# Replacements in a minibinder against a Symmachiella dynata acetyltransferase

The binder covered a patch formed by two helices and their adjoining loops on a putative acetyltransferase from Symmachiella dynata. This surface combined nonpolar side chains and exposed backbone with charged groups, including a run of three aspartates.

Target sequence, possibly one domain of the protein: MRHASASDLEFIAESFVKIPRFMQSGETDAYIAALPTQVDDSIRELASRYICDDDRIALVVESEGQLIACLLGEIRQPSLTAANLGDVGFISICWVEPQFRNSGCAAKLVSEAEEWFCSRGIELLEVSYMAKNETAANVWQQLGFEPFRVLAYKSLAGD

Starting binder, 69 residues: GILILTGKARLVVKRNGEYIDVEAEGTTRYDEETKEFISTTAKTDKENIELTDKELKRFAEILLKRYQQ

Folding the sequences together gives this model.
């Protein structure tokens, strides 16, 4: 496991569309269907920001010369708008290739990110995951994250 | 007023289909009232690489964000 470099840019860019592709391969709703499933230049630019920005982190895991997992995080304002909190750490992506799931990769990536956030004086971490994704909910709760908010949507498009 | 910010920043640039790590060093001038970058100059640690206008803007944004923290 290591910090990302320029050579990892396409893998990191692809991570932004892997979760939407997975969600759209099963039962999906109109909101999930609108997520991007293709990498474009704006996603590549975002990936480069996670690699280079002082307030962002990009970690990758290699196995036998192949990239198999990544974690992307950033220091930002807390999700609760009126909260009397300083900046928080936010985990934007934690992706592990399917054949390497249940291998401890996610736990190792999160632990390394926690150390990095802590070294920057961050005391609170947030993550976001889809409410209907029970697998993600279980993984994050096992890693010590407590759910605190649900975002819900309603389509107003009529017949 | 006008901020003059000098420093180093890491960038990822694309050249000949490849992504390359560079370290840029330079100066940007930023107008706090208009919230616009006035001018940015920087050199990289790679002799054959000069930053494009988009890459210079990215460099300037990094320096500004450090100042604002």
């Amino acid at each position: 496991m290591r910090h990302a470099s320029a050579s990892d840019l396409e893998f990191i860019a692809e991570s932004f569309v892997k979760i939407p592709r997975f969600m759209q391969s099963g039962e999906t709703d109109a909101y999930i269907a609108a997520l991007p499933t293709q990498v474009d230049d704006s996603i590549r630019e975002l990936a480069s920001r996670y690699i280079c920005d002082d307030d962002r982190i990009a970690l990758v895991v290699e196995s036998e010369g192949q990239l198999i997992a990544c974690l992307l995080g950033e220091i930002r304002q807390p999700s609760l708008t009126a909260a009397n909190l300083g900046d928080v750490g936010f985990i934007s992506i934690c992706w592990v290739e399917p054949q390497f799931r249940n291998s401890g990769c996610a736990a190792k990536l999160v632990s390394e990110a926690e150390e990095w956030f802590c070294s920057r004086g961050i005391e609170l971490l947030e993550v976001s995951y889809m409410a209907k994704n029970e697998t993600a909910a279980n993984v994050w709760q096992q890693l010590g994250f407590e759910p605190f908010r649900v975002l819900a949507y309603k389509s107003l498009a009529g017949d | 007023g006008i901020l003059i910010l000098t420093g180093k920043a890491r960038l990822v640039v694309k050249r000949n289909g490849e992504y390359i790590d560079v370290e840029a060093e330079g100066t940007t001038r930023y107008d706090e009232e208009t919230k616009e970058f006035i001018s940015t100059t920087a050199k990289t640690d790679k002799e054959n690489i000069e930053l494009t206008d988009k890459e210079l803007k990215r460099f300037a944004e990094i320096l500004l964000k450090r100042y604002q923290q």

All structures and outcomes described here were computed from a model and remain unverified by experiment.

Initially, the binder's strand residues V12, Y19 and D21 gathered around target A6, with loop residue R10 nearby. From the binder's helix, R58, R66 and K65 formed salt bridges with target D53, D54 and D55, respectively. A script chose the replacements, and each variant was built from and compared with the incumbent, the best design so far. Replaced residues always belonged to the binder.

## I20S and R66A

Strand residue I20 only grazed target A6, while R66 paired with target D54. Replacing them with serine and alanine was disfavored by the calculation. The variant could not be placed reliably, but alanine cannot form a salt bridge, which may have contributed.

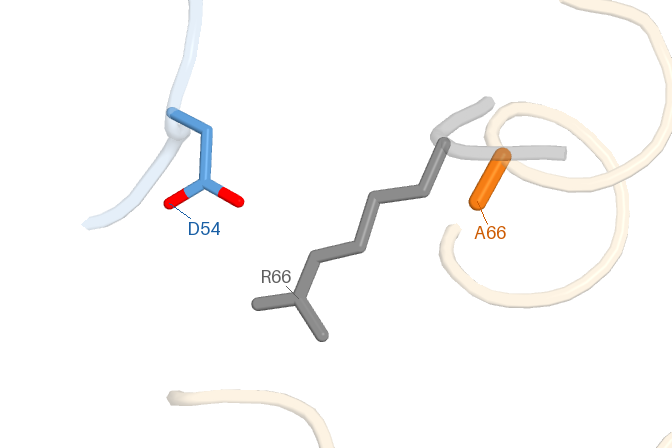
R66A is shown near target D54, with the old side chain gray, the new one orange and the target blue. In every panel, a dashed line is a polar contact in that particular model; the text follows the consensus of the predictions, so the two can differ.

## D21W and Q69N

D21 lay against target S5 and A6 and hydrogen-bonded to the A6 backbone; terminal Q69 brushed target D55. With tryptophan and asparagine there, the variant badly underperformed in silico. Its binding geometry was uncertain, though a bulky indole plausibly suited the small aspartate's site poorly.

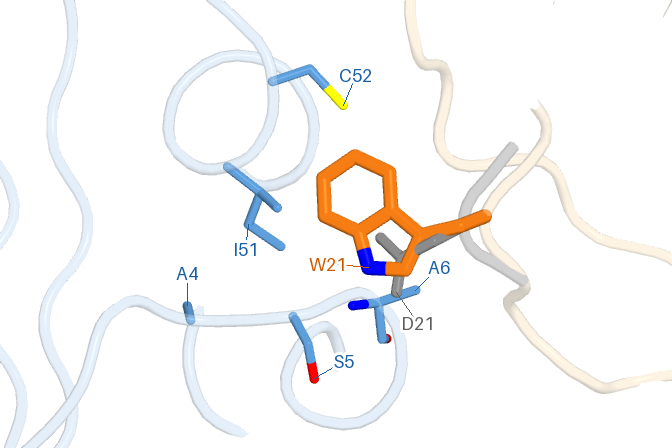
D21W is shown with target A4, S5, A6, I51 and C52.

## Y19H and E61L

Y19 rested on target A6, L9 and E10 and hydrogen-bonded to E10, whereas helix residue E61 scarcely reached target R49. Introducing histidine and leucine was predicted to destabilize the complex greatly. No dependable arrangement emerged. Histidine's smaller ring may have covered less surface and fallen short of target E10.

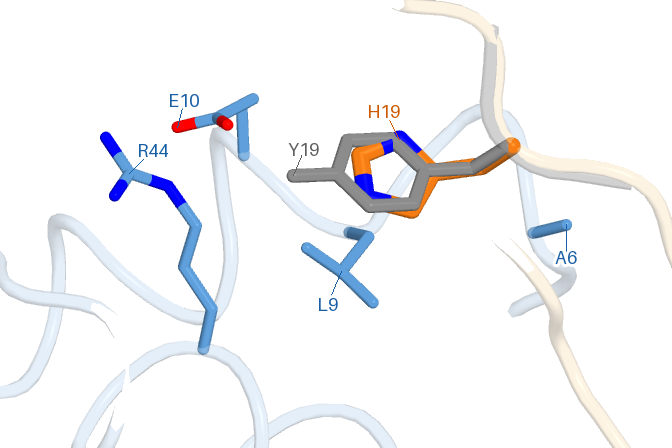
Y19H is overlaid on the earlier pose beside target A6, L9, E10 and R44.

## T28L and R58H

Strand residue T28 had no lasting target contact. R58 bridged to target D53 but also lay against the like-charged target R49. The leucine and histidine variant outperformed the starting design in silico and became the incumbent.

H58 still touched target R49 and hydrogen-bonded to D53, while binder E61 gained a salt bridge with R49. Binder R10 left target C52, and binder K65 no longer sat near the positive target R56. A mostly neutral histidine probably eased repulsion, although L28, still without a steady contact, could have helped indirectly.

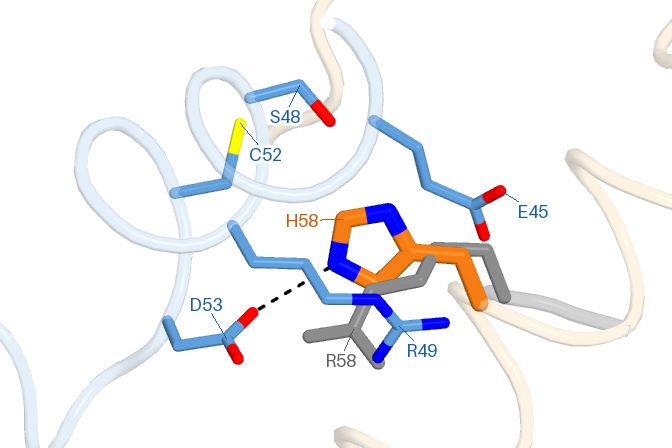
R58H is shown among target E45, S48, R49, C52 and D53.

## R10M and R66Q

In the new incumbent, R10 hydrogen-bonded to the backbone of target I51, and R66 leaned on and paired with target D54. The calculation strongly disfavored exchanging them for methionine and glutamine, and left the binder's placement unresolved. Losing both a hydrogen-bond donor and a charge partner was a likely cause.

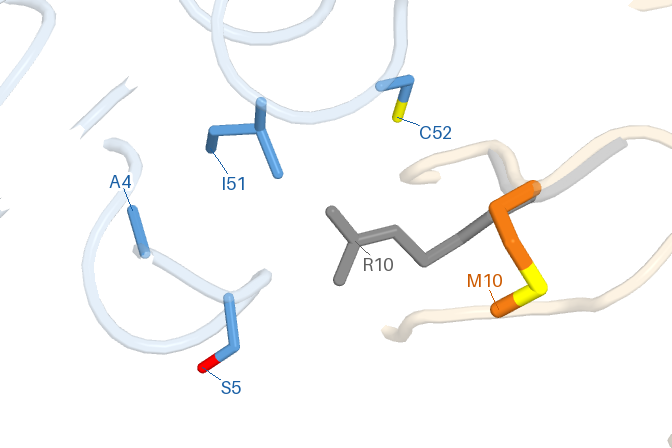
R10M is superimposed on the earlier pose near target A4, S5, I51 and C52.

## D21T and K54S

Threonine replaced D21, which bonded to the backbone of target A6, and serine replaced helix residue K54, which skimmed target E45. This variant underperformed the incumbent by a wide margin in silico. T21 hardly reached A6, and S54 had no persistent contact, suggesting that the lost backbone bond mattered.

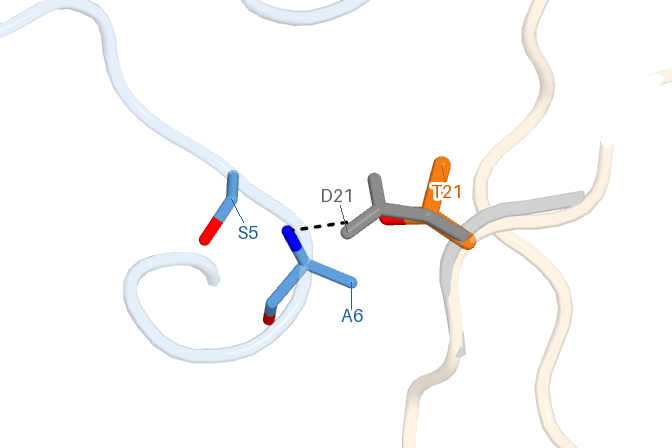
D21T appears beside target S5 and A6.

## Y19F and R66K

These replacements removed the Y19 hydroxyl, a partner for target E10, and shortened the side chain paired with target D54. Together they were predicted to destabilize the complex severely, and no trustworthy pose resulted. Keeping a ring and a positive charge was apparently insufficient: the hydroxyl, arginine's broad guanidinium group or both may have been needed.

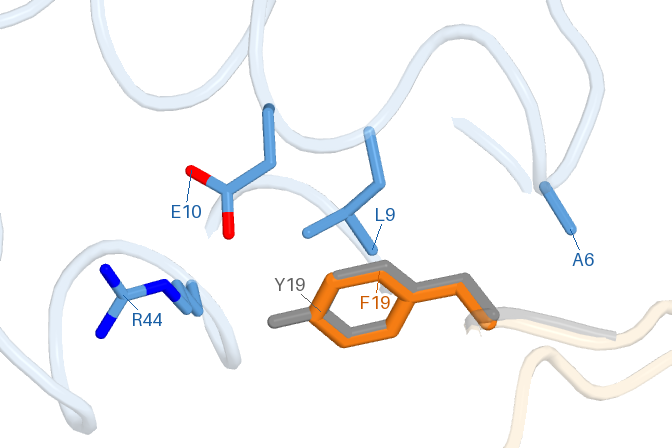
Y19F is drawn with target A6, L9, E10 and R44.

## I20M, D21I and E61W

I20 brushed target A6, D21 bonded to its backbone, and E61 paired with target R49. The combination of methionine, isoleucine and tryptophan was heavily disfavored by the calculation.

The binder shifted. M20 still grazed target A6, I21 lay on A6 and C52, and W61 found no steady partner. Binder R10 gained contacts with target R49 and C52, while binder V12 traded target A6, I51 and C52 for S48. The new contacts seemingly could not repay those lost.

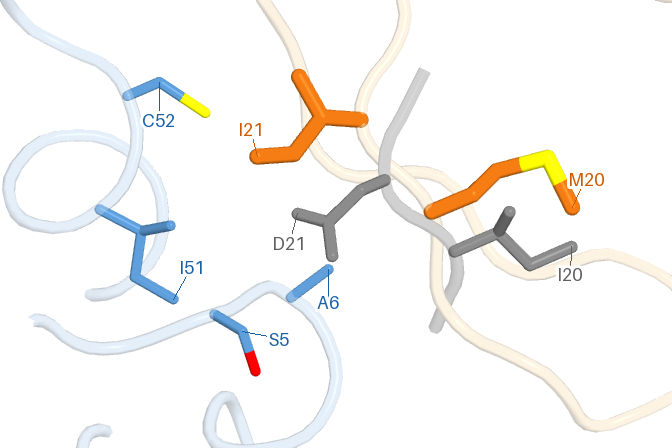
D21I and I20M are shown with target S5, A6, I51 and C52.

## L11M and E61M

Methionine replaced both L11, a strand residue just touching target C52, and E61, the partner of target R49. In silico, the variant greatly underperformed. M11 remained marginal, and M61 made no lasting contact. Binder H58 gained a hydrogen bond to target R49, binder V12 exchanged target C52 for S48, and binder K65 stopped packing against target D55. The missing salt bridge offered the simplest explanation.

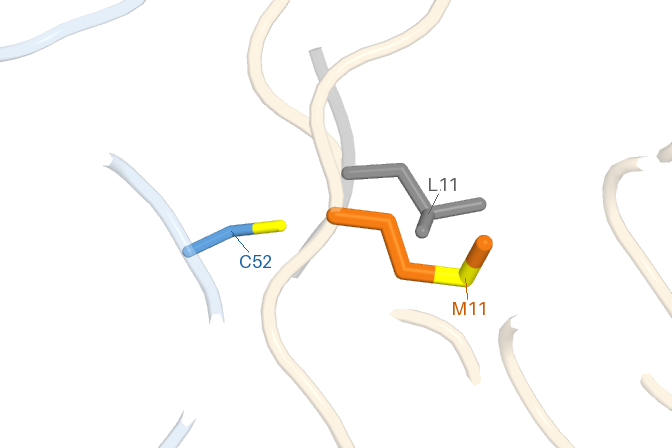
L11M appears next to target C52.

## V12E, Y19H and E61D

V12 nestled among target A6, L9, I51 and C52, Y19 covered target A6, L9 and E10, and E61 bridged to target R49. A large destabilization of the complex was predicted for the triple replacement, with no reliable placement. Putting glutamate into a nonpolar patch was probably costly, though the shorter side chains at 19 and 61 could also have missed their partners.

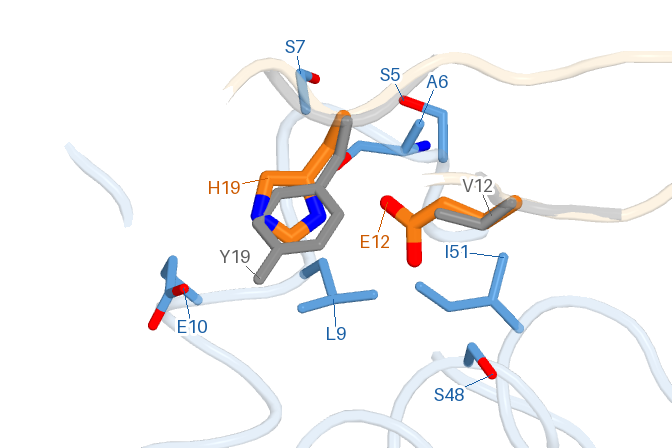
V12E and Y19H are overlaid on the earlier pose near target A6, L9, E10, S48 and I51.

## V13A and A24P

Neither V13 nor A24, both strand residues, made steady contact with the target. The calculation favored alanine and proline at these respective positions, and both were carried forward. The new residues did not engage the target either, so the contacts did not explain the gain.

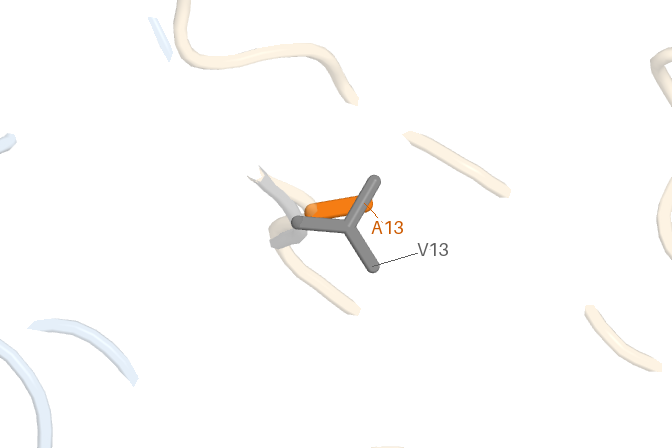
V13A is shown with no target residue close enough to draw.

## S39P, T40L and A60G

Strand residues S39 and T40 and helix residue A60 had no regular target partners. Changing them to proline, leucine and glycine was predicted to stabilize the complex, making this variant the incumbent. None acquired a contact, but binder V12 exchanged target C52 for S48. That exchange had also accompanied the disfavored L11M and E61M pair, so the reason remained unclear.

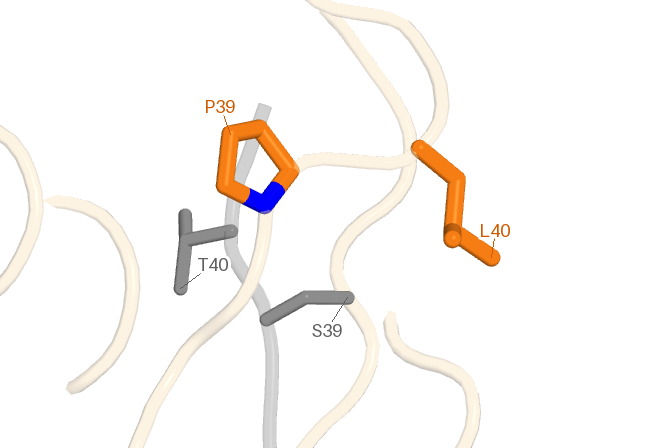
S39P and T40L are shown with the old binder laid onto the new pose and no target residue within drawing range.

## Y19L, I62L and R66K

Y19 lay across target A6, L9 and E10, helix residue I62 skimmed target C52, D53 and D54, and R66 paired with D54. With two leucines and a lysine, the variant markedly underperformed in silico and had no convincing pose. Leucine's lack of a ring and hydroxyl may have hurt, as may lysine's shorter reach.

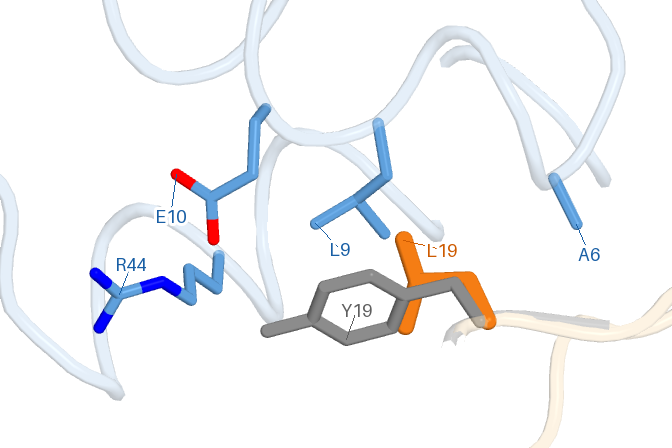
Y19L is superimposed on the earlier pose with target A6, L9, E10 and R44.

## R10M and Y19N

R10 now hydrogen-bonded to the backbones of target A4 and I51, while Y19 retained its packing and its bond to target E10. Methionine and asparagine in their places were strongly disfavored by the calculation. The new contacts could not be established, but methionine's side chain cannot donate those bonds, and asparagine was probably too short to stand in for tyrosine.

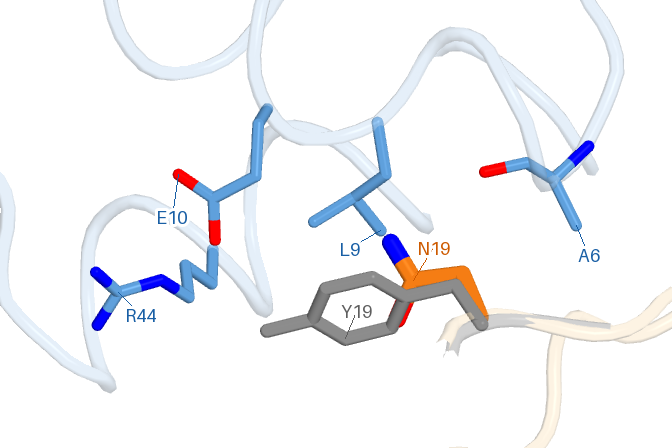
Y19N is laid onto the earlier pose beside target A6, L9, E10 and R44.

## L11M and V12M

L11 lightly touched target C52, and V12 fitted against target A6, L9, S48 and I51. Making both methionine was predicted to destabilize the complex substantially. The model settled on no clear arrangement. Since methionine is also nonpolar, valine's compact shape may have mattered.

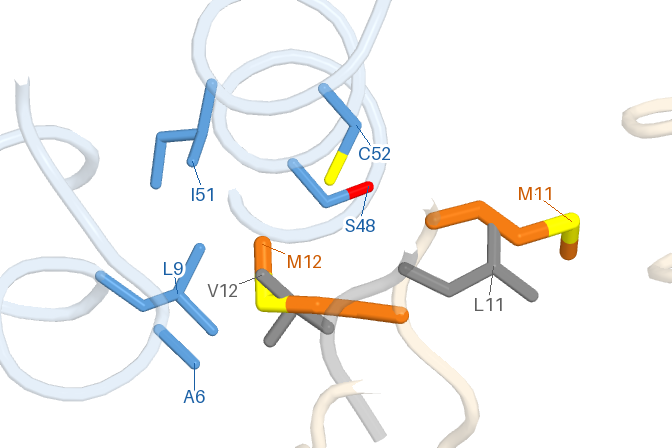
V12M and L11M are drawn with target A6, L9, S48, I51 and C52.

## R10V and D21E

Both original residues bonded to target backbone, R10 at A4 and I51, and D21 at A6. The calculation sharply disfavored valine and glutamate there, leaving the pose in doubt. Valine has no side-chain donor, and glutamate's extra carbon may have misplaced its carboxylate despite preserving the charge.

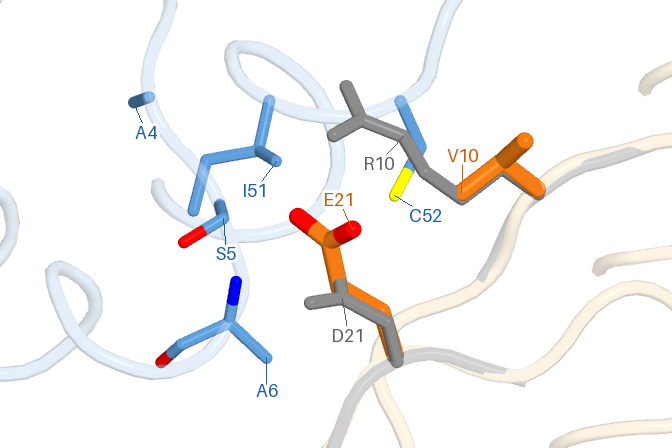
R10V and D21E are overlaid on the earlier pose near target A4, S5, A6, I51 and C52.

## The final design and the target's preferences

The best design carried V13A, A24P, T28L, S39P, T40L, R58H and A60G. It far outperformed the start in silico, and its interface was predicted with confidence.

Final sequence: GILILTGKARLVAKRNGEYIDVEPEGTLRYDEETKEFIPLTAKTDKENIELTDKELKHFGEILLKRYQQ

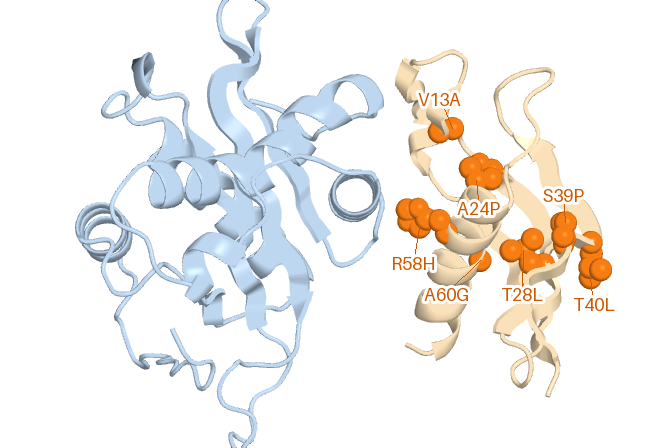
The final complex is shown with the target pale blue, the binder pale orange and side chains that differ from the start as orange spheres.

The predictions favored a compact nonpolar side chain at binder position 12, against target A6, L9, S48 and I51, and a tyrosine at 19 that both packed and bonded to target E10. They also favored binder R10 and D21 as partners for exposed target backbone. Along the binder's helix, the preferred pattern complemented the target's charges: E61 faced R49, K65 faced D55 and R66 faced D54, with a polar, largely neutral H58 beside target R49 and D53.

No replacement was tested alone, and K65 was never varied, so these assignments remained inferences. The calculations argued against charge or extra length at 12, removing the acid at 61, and substitutions at 10, 19, 21 or 66, including conservative ones at the last three. Every favored variant left those residues intact, and the only interface replacement carried forward removed a positive charge from beside target R49.